Interviewer: The target is a bacterial protein of the UPF0262 family, and the binder is a nanobody.

Target sequence: MIVKPKGCSAVTNTRQIASIEIIKDSKSALPEYLAREQAQALQNMQRCEEFTPYEDTSAPYDLKLGIEDHRLVIYIRNAEGQDLNTLVLALKPYRRIIQDYFLMLESYEQARQHATADKLEAIDMARRGIHNEGADLIQERLEGKIKMDHETARRFFTIICTLHKTHVKLA

Starting nanobody: DVQLVESGGGVVQPGGSLRLSCVASGYTVSDLNMGWYRQAPGKEREKVAHILTNGRTNYADSAKGRFTISRDESKNTVYLQMNSLRPEDTAAYYCRALVWEVAVLYWGQGTLVTVSS

Predicted complex (target, then binder):
């Protein structure tokens, strides 16, 4: 968890993320293996080049993300400590791409141990393709709400996948 | 940690009014993003209203114009005033708090609202 006062970041861009954190439900806990993957992706969001909520000019932003009623919910505060409108994204339409992400992640881990160079390269290309497709979908779905560069959207997609996996685990 | 205790539920006729209360302990209500949710039998829990730390409020379409969320810092309480109640408002109503600093959601135990003639 990154808890920094607004304006304390020495990073180069005024329109970037100061902190991003996953909301913890008091009645659930993240599996440790997913928590580590989430932590890495969250840390990488500190290097985002563009993250711009529409109609706000007070970067950097603090984000809290969670799943409510099968929807991604994003709480945003700007550098002045002001709450922005809560964003909600339905996740059901993207269930297939999220499932493909985890199948490919599993395939990639298995292939690193046994695959030929040609097969490993093909799997690696497919893995990158899924991340790119995920990023495109995030940018498209948030068009008109939040502008972000493609690399930031790739990281955001990874975070969403780990959130979805935790939520579906109990179903 | 935060504990939330709801009250004010009951049976009321269509067109009637109820005021739900959510008393918080362990944290000041003005430092919390608070909300009311409801769950009707056989349905998923849904948002009714939020009040953010800066006082900004948001309502579900089904609640706009009929329900009002407010808070009273002296009693560390958040209210949901429900007017013009309809049978479809019948549900268990839950208070929810987000503690921003630690990114943790807390839920109350719920209070039952029944709207029937």
């Amino acid at each position: 968890m990154i808890v920094k006062p607004k304006g304390c970041s020495a990073v180069t861009n005024t329109r970037q993320i100061a902190s991003i954190e996953i909301i913890k439900d008091s009645k659930s806990a993240l599996p440790e293996y997913l928590a580590r993957e989430q932590a890495q992706a969250l840390q990488n969001m500190q290097r985002c080049e563009e993250f711009t909520p529409y109609e706000d000019t007070s970067a950097p932003y603090d984000l809290k993300l969670g799943i409510e009623d099968h929807r991604l919910v994003i709480y945003i505060r700007n550098a002045e400590g002001q709450d922005l409108n809560t964003l909600v994204l339905a996740l059901k339409p993207y269930r297939r791409i999220i499932q493909d992400y985890f199948l490919m992640l599993e395939s990639y881990e298995q292939a690193r141990q046994h695959a030929t160079a040609d097969k490993l390269e093909a799997i690696d290309m497919a893995r990158r393709g899924i991340h790119n497709e995920g990023a495109d979908l995030i940018q498209e779905r948030l068009e008109g709400k939040i502008k972000m560069d493609h690399e930031t959207a790739r990281r955001f997609f990874t975070i969403i996948c780990t959130l979805h996996k935790t939520h579906v685990k109990l179903a | 940690d935060v504990q939330l205790v709801e009250s004010g539920g009951g049976v009321v006729q269509p067109g009637g009014s109820l005021r739900l209360s959510c008393v918080a302990s362990g944290y000041t209500v003005s430092d919390l993003n608070m909300g009311w949710y409801r769950q009707a039998p056989g349905k998923e829990r849904e948002k009714v209203a939020h009040i953010l730390t800066n006082g900004r409020t948001n309502y579900a379409d089904s609640a706009k114009g009929r329900f009002t969320i407010s808070r009273d810092e002296s009693k560390n309480t958040v209210y949901l005033q429900m007017n013009s109640l309809r049978p479809e408002d019948t549900a268990a109503y839950y208070c929810r708090a987000l503690v921003w600093e630690v990114a943790v959601l807390y839920w109350g135990q719920g209070t039952l609202v029944t709207v029937s003639s």

Where do they meet?

Designer: On target strands carrying Glu21, Lys64, Glu68 and Tyr75, and loops carrying Ile23, Lys24 and Asp83. All structures and outcomes here come from computation, not experiment. Each step mutates the incumbent, the best nanobody so far, and is judged against it.

Interviewer: Would Leu52→Ile, in CDR2, make a stronger or a weaker candidate?

Designer: Neither; it is predicted to be about equivalent. Leucine rests against target Asp83. Isoleucine keeps that contact and also reaches target Leu84, but this similar hydrophobic side chain brings no clear advantage. Leucine stays.

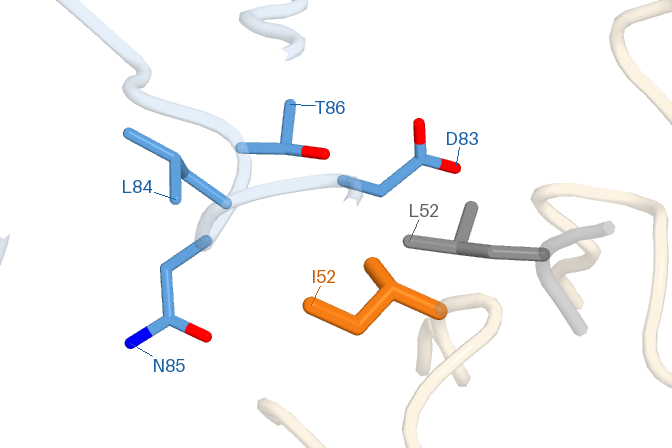
Leu52→Ile, with the old side chain gray, the new one orange, and target Asp83, Leu84, Asn85 and Thr86 blue. These views use one predicted model apiece and draw its polar contacts as dashes; a bond that most other predictions lack is treated as absent in the text.

Interviewer: How would Ala103→Arg/Val104→Tyr, in CDR3, change the interaction?

Designer: It is predicted to weaken it greatly. Ala103 sits against target Glu21 and Lys64 and hydrogen-bonds, backbone to backbone, with target Lys24, which Val104 also touches. The variant cannot be placed reliably. Larger side chains may force those backbones apart, though this pair cannot show which mutation is responsible.

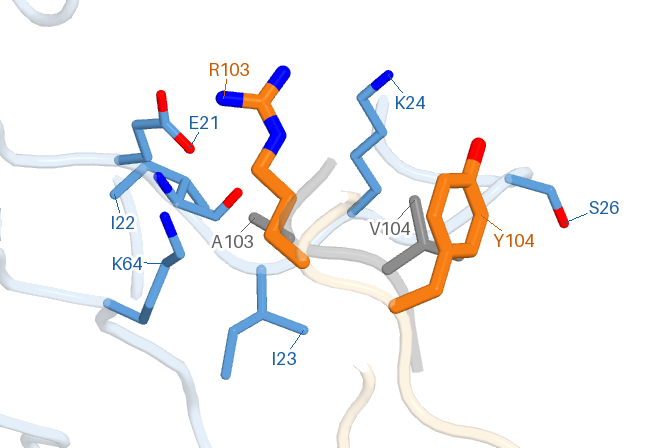
Ala103→Arg/Val104→Tyr beside target Glu21, Lys24 and Lys64.

Interviewer: Is Arg56→Ala, in CDR2, affinity-enhancing, affinity-reducing or neutral?

Designer: Neutral, by prediction. Arginine's hydrogen bond to the backbone of target Asp83 disappears, as does a backbone bond from binder Val102 to target Lys24. Both seem dispensable, but the incumbent stands.

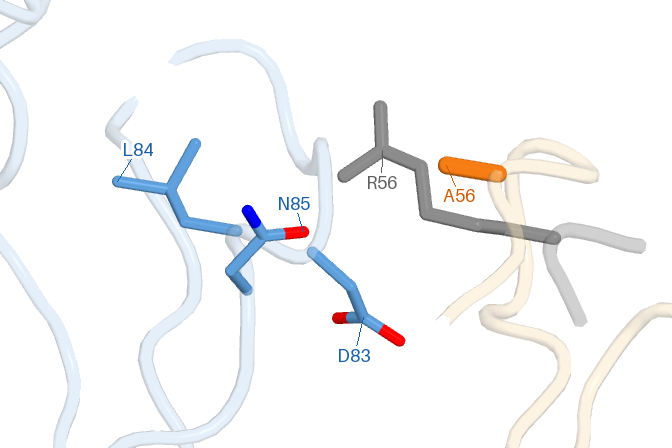
Arg56→Ala near target Asp83, Leu84 and Asn85.

Interviewer: If we introduce Trp100→Glu/Glu101→Phe in CDR3, should the binder improve?

Designer: No, expect a steep decline. Trp100 lies against target Asp62, Lys64, Tyr75, Ile76 and Arg77, while Glu101 has no lasting partner. No dependable binding mode emerges for the variant. Trading a broad ring for a negative charge near target Asp62 is a plausible cause.

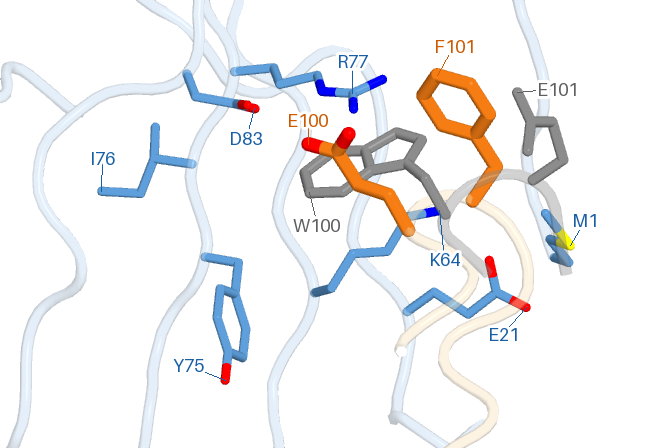
Trp100→Glu/Glu101→Phe overlaid on the incumbent's pose, with target Lys64, Tyr75 and Arg77.

Interviewer: Is Ala103→Leu a stronger or a weaker candidate?

Designer: Far weaker, the prediction says, with no trustworthy placement on the target. Changing this position alone is enough. Leucine probably cannot fit beside target Glu21 and Lys64 while the backbone stays bonded to target Lys24.

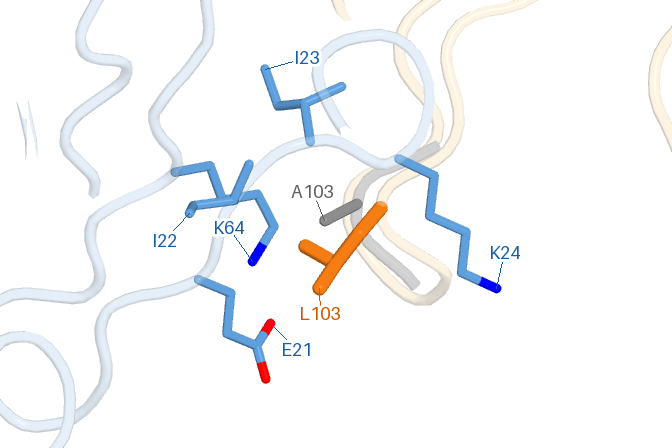
Ala103→Leu among target Glu21, Lys24 and Lys64.

Interviewer: How would Glu101→Phe alone change the interaction?

Designer: The modelled binding hardly changes, so the mutation is left behind. Where glutamate has no steady contact, phenylalanine merely grazes target Glu21 and Arg77. That tolerance points to Trp100→Glu as the damaging half of the earlier pair.

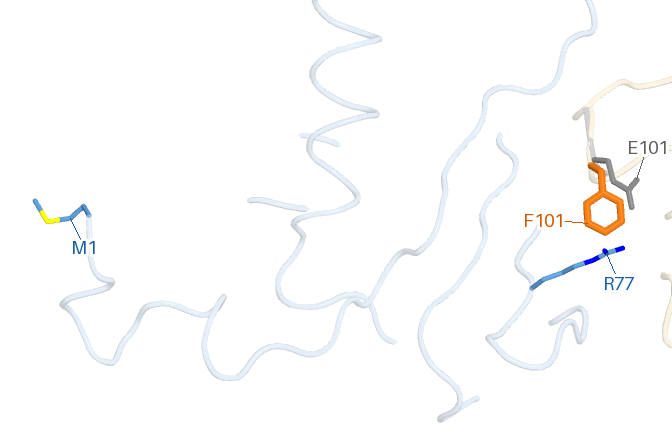
Glu101→Phe with target Met1 and Arg77.

Interviewer: How would you classify Ala103→Val?

Designer: As strongly affinity-reducing, in the computation. No reliable complex forms to replace alanine's close fit. Even valine seems too bulky, perhaps because it branches right beside the hydrogen-bonded backbone.

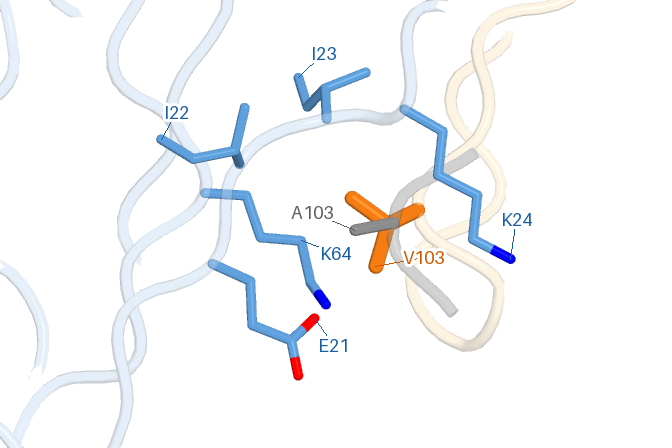
Ala103→Val next to target Glu21, Lys24 and Lys64.

Interviewer: Should we expect improvement from Ala103→Tyr?

Designer: No, expect a large decline. The nanobody's placement is again uncertain. A ring could in principle lie along target Lys64, but the result fits a space with room for little more than alanine's methyl group.

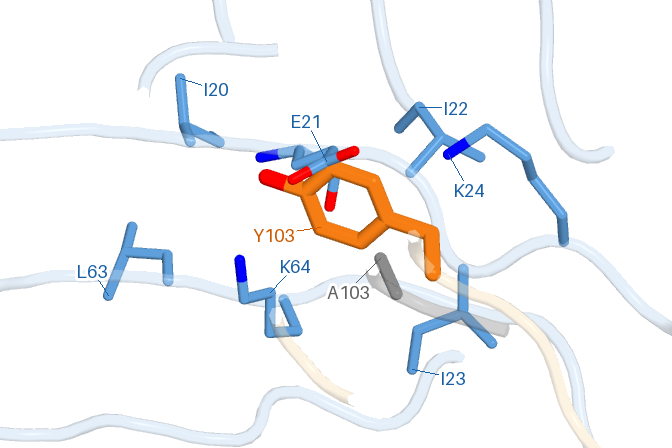
Ala103→Tyr superimposed on the incumbent's pose, with target Glu21, Lys24 and Lys64.

Interviewer: Would Leu52→Arg/Val104→Asp be stronger or weaker?

Designer: Stronger, by prediction, and it becomes the incumbent. Arg52 keeps the contact with target Asp83, extends to Leu84 and Asn85, and hydrogen-bonds to the latter. Asp104 lies against target Lys24 as valine does, now offering a complementary charge. Binder Asn33 gains a hydrogen bond to target Asp83, while Val102 loses its bond to target Lys24. Either mutation could account for the gain.

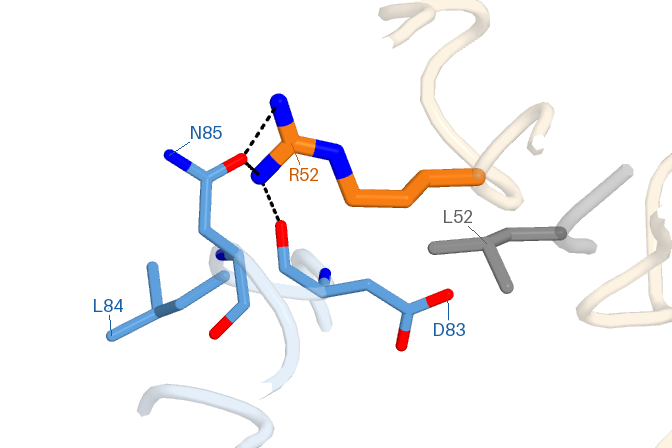
Leu52→Arg alongside target Asp83, Leu84 and Asn85.

Interviewer: What would Val102→Tyr/Leu105→Ser, in CDR3, do to the interaction?

Designer: It is expected to weaken it. Tyr102 restores the backbone bond to target Lys24, but serine only brushes target Ile23, against which leucine nestles. Binder Arg52 also lets go of target Asn85. The lost hydrophobic contact may be the cost, although neither mutation is tested alone.

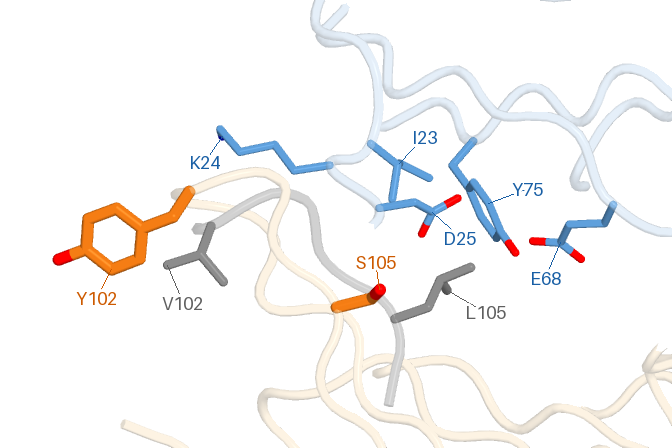
Val102→Tyr/Leu105→Ser near target Ile23, Lys24 and Asp25.

Interviewer: Is Asn33→Ile, in CDR1, enhancing, reducing or neutral?

Designer: Affinity-enhancing, as modelled, and it is carried forward. Asparagine's hydrogen bond to target Asp83 gives way to packing against that residue and target Tyr75. A nonpolar side chain probably suits the aromatic ring better. In the framework, Glu44 and the backbone of Lys47 also gain hydrogen bonds to target His70 and Asp69, respectively.

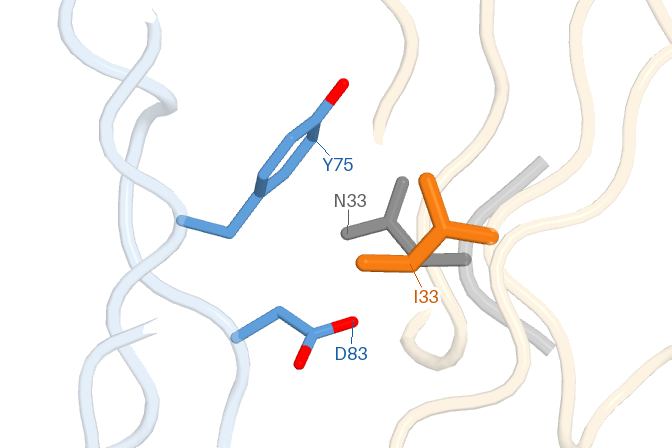
Asn33→Ile with target Tyr75 and Asp83.

Interviewer: If we introduce Asn54→Lys/Leu98→Glu, in CDR2 and CDR3, should binding improve?

Designer: No, expect a severe decline. Asn54 hydrogen-bonds to the backbone of target Asp83, and Leu98 sits against target Ile23 and Tyr75. The variant finds no convincing position. Burying a carboxylate in that hydrophobic patch is probably costly, though the lysine may contribute.

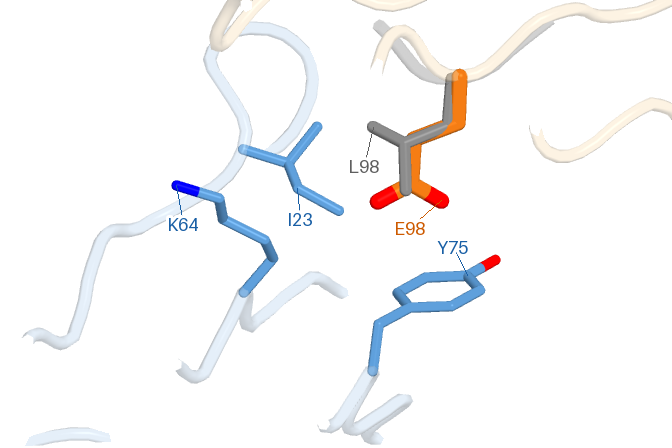
Leu98→Glu laid over the incumbent's pose, with target Ile23, Lys64 and Tyr75.

Interviewer: Does Leu98→Tyr make a stronger or a weaker candidate?

Designer: A much weaker one, by prediction, with no well-defined complex. Tyrosine is uncharged, so avoiding charge is not enough. The space by target Ile23 and Tyr75 seems to need leucine's size and shape as well as its nonpolar character.

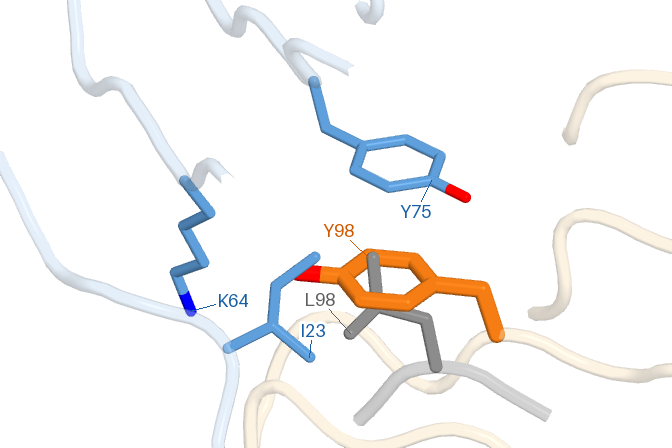
Leu98→Tyr beside target Ile23, Lys64 and Tyr75.

Interviewer: How would Asn54→Lys/Val102→Asp change the interaction?

Designer: It would weaken it, according to the computation. Lys54 loses asparagine's bond to the backbone of target Asp83, and binder Ile33 and Thr53 stop pressing against that residue. Position 102 only skims target Lys24 either way. That suggests the lysine is responsible, without isolating it.

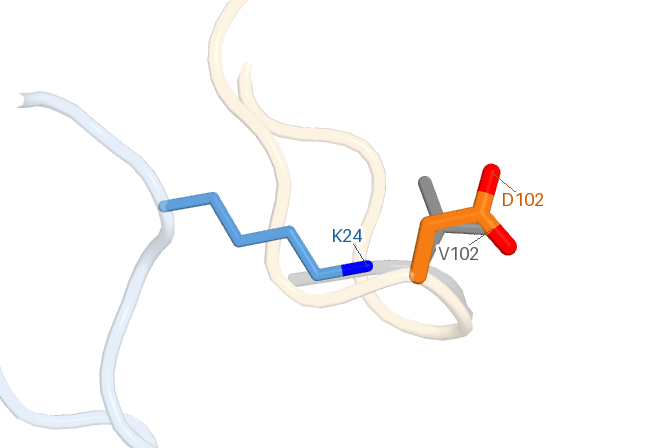
Val102→Asp near target Lys24.

Interviewer: How would you classify Ile33→Lys/Trp100→His?

Designer: As sharply reducing predicted affinity. Both original residues touch target Tyr75, and the variant has no credible docking arrangement. Lysine brings charge to a nonpolar contact, and histidine is smaller and more polar than tryptophan. Either or both could matter.

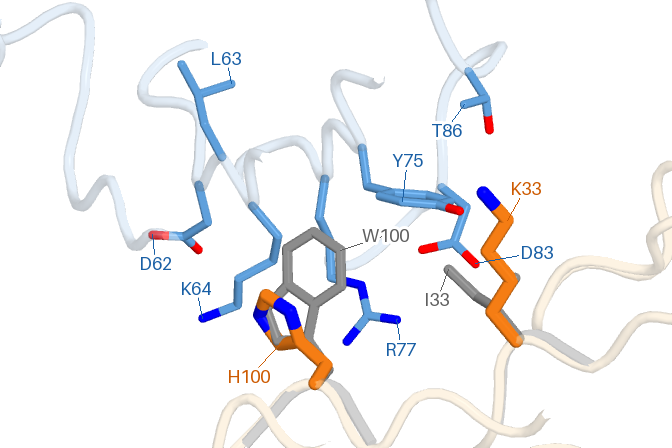
Ile33→Lys/Trp100→His overlaid on the incumbent's pose, with target Lys64, Tyr75, Arg77 and Asp83.

Interviewer: Should Trp100→Phe improve the binder?

Designer: No, expect no meaningful change. Phenylalanine touches the same target residues and keeps the backbone hydrogen bond to target Lys64, so a hydrophobic aromatic ring appears sufficient. A new salt bridge from binder Glu101 to target Arg77 brings no net gain, and tryptophan stays.

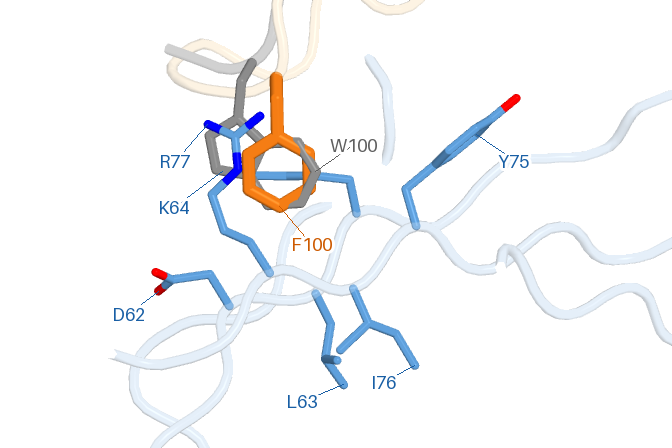
Trp100→Phe among target Asp62, Lys64, Tyr75, Ile76 and Arg77.

Interviewer: Would Arg52→Leu give a stronger or a weaker candidate?

Designer: Stronger, the prediction says, and this reversion is kept. Arginine's hydrogen bonds to target Leu84 and Asn85 go, and leucine settles against target Tyr75 and Asp83. The starting leucine lacks that tyrosine contact, so it may now form a hydrophobic cluster with binder Ile33. The earlier paired gain may owe more to Asp104, but the changed residue at binder position 33 leaves that open.

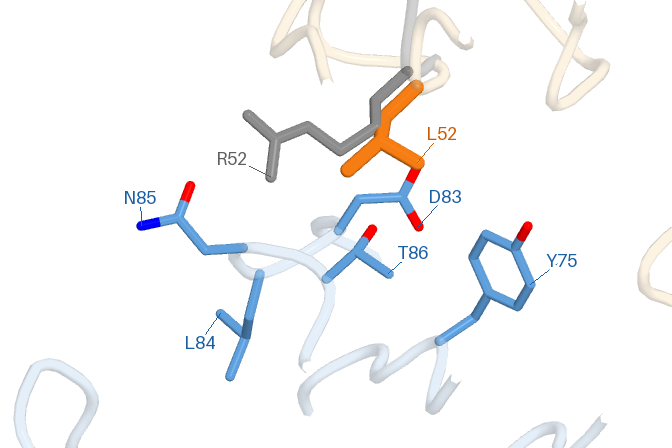
Arg52→Leu with target Tyr75, Asp83, Leu84 and Asn85.

Interviewer: Which design is best overall?

Designer: The one carrying Asn33→Ile/Val104→Asp, with Leu52 restored. It is predicted to bind far better than the start, through a confidently modelled interface.

Final nanobody: DVQLVESGGGVVQPGGSLRLSCVASGYTVSDLIMGWYRQAPGKEREKVAHILTNGRTNYADSAKGRFTISRDESKNTVYLQMNSLRPEDTAAYYCRALVWEVADLYWGQGTLVTVSS

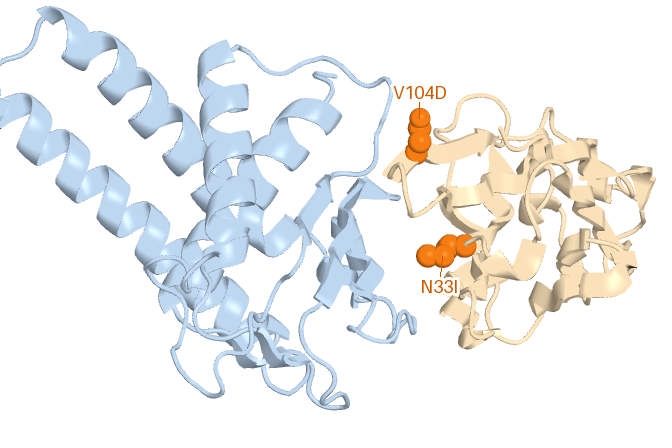
The whole final complex, with the target pale blue, the binder pale orange, and the Asn33→Ile/Val104→Asp side chains as orange spheres.

Interviewer: What does this target want from a binder?

Designer: The predictions favor hydrophobic side chains around target Tyr75: isoleucine at binder position 33, leucine at 52 and 98, and tryptophan or phenylalanine at 100. They favor alanine at 103, where the backbone pairs with target Lys24, and probably aspartate at 104 beside that lysine and leucine at 105 against target Ile23.

Polar contacts surround this core. Binder Thr53 and Asn54 hydrogen-bond to target Asp83, while binder Tyr37, Lys47 and Arg96 engage target Glu68. Of these, only Asn54 is varied, and never alone.

Binder positions 56 and 101 tolerate the single mutations tried. The predictions argue against enlarging Ala103 or putting tyrosine at 98 and, less directly, against lysine at 54 or charge at 33, 98 and 100. Added hydrogen bonds or salt bridges do not by themselves promise better predicted binding; a close nonpolar fit appears to matter more.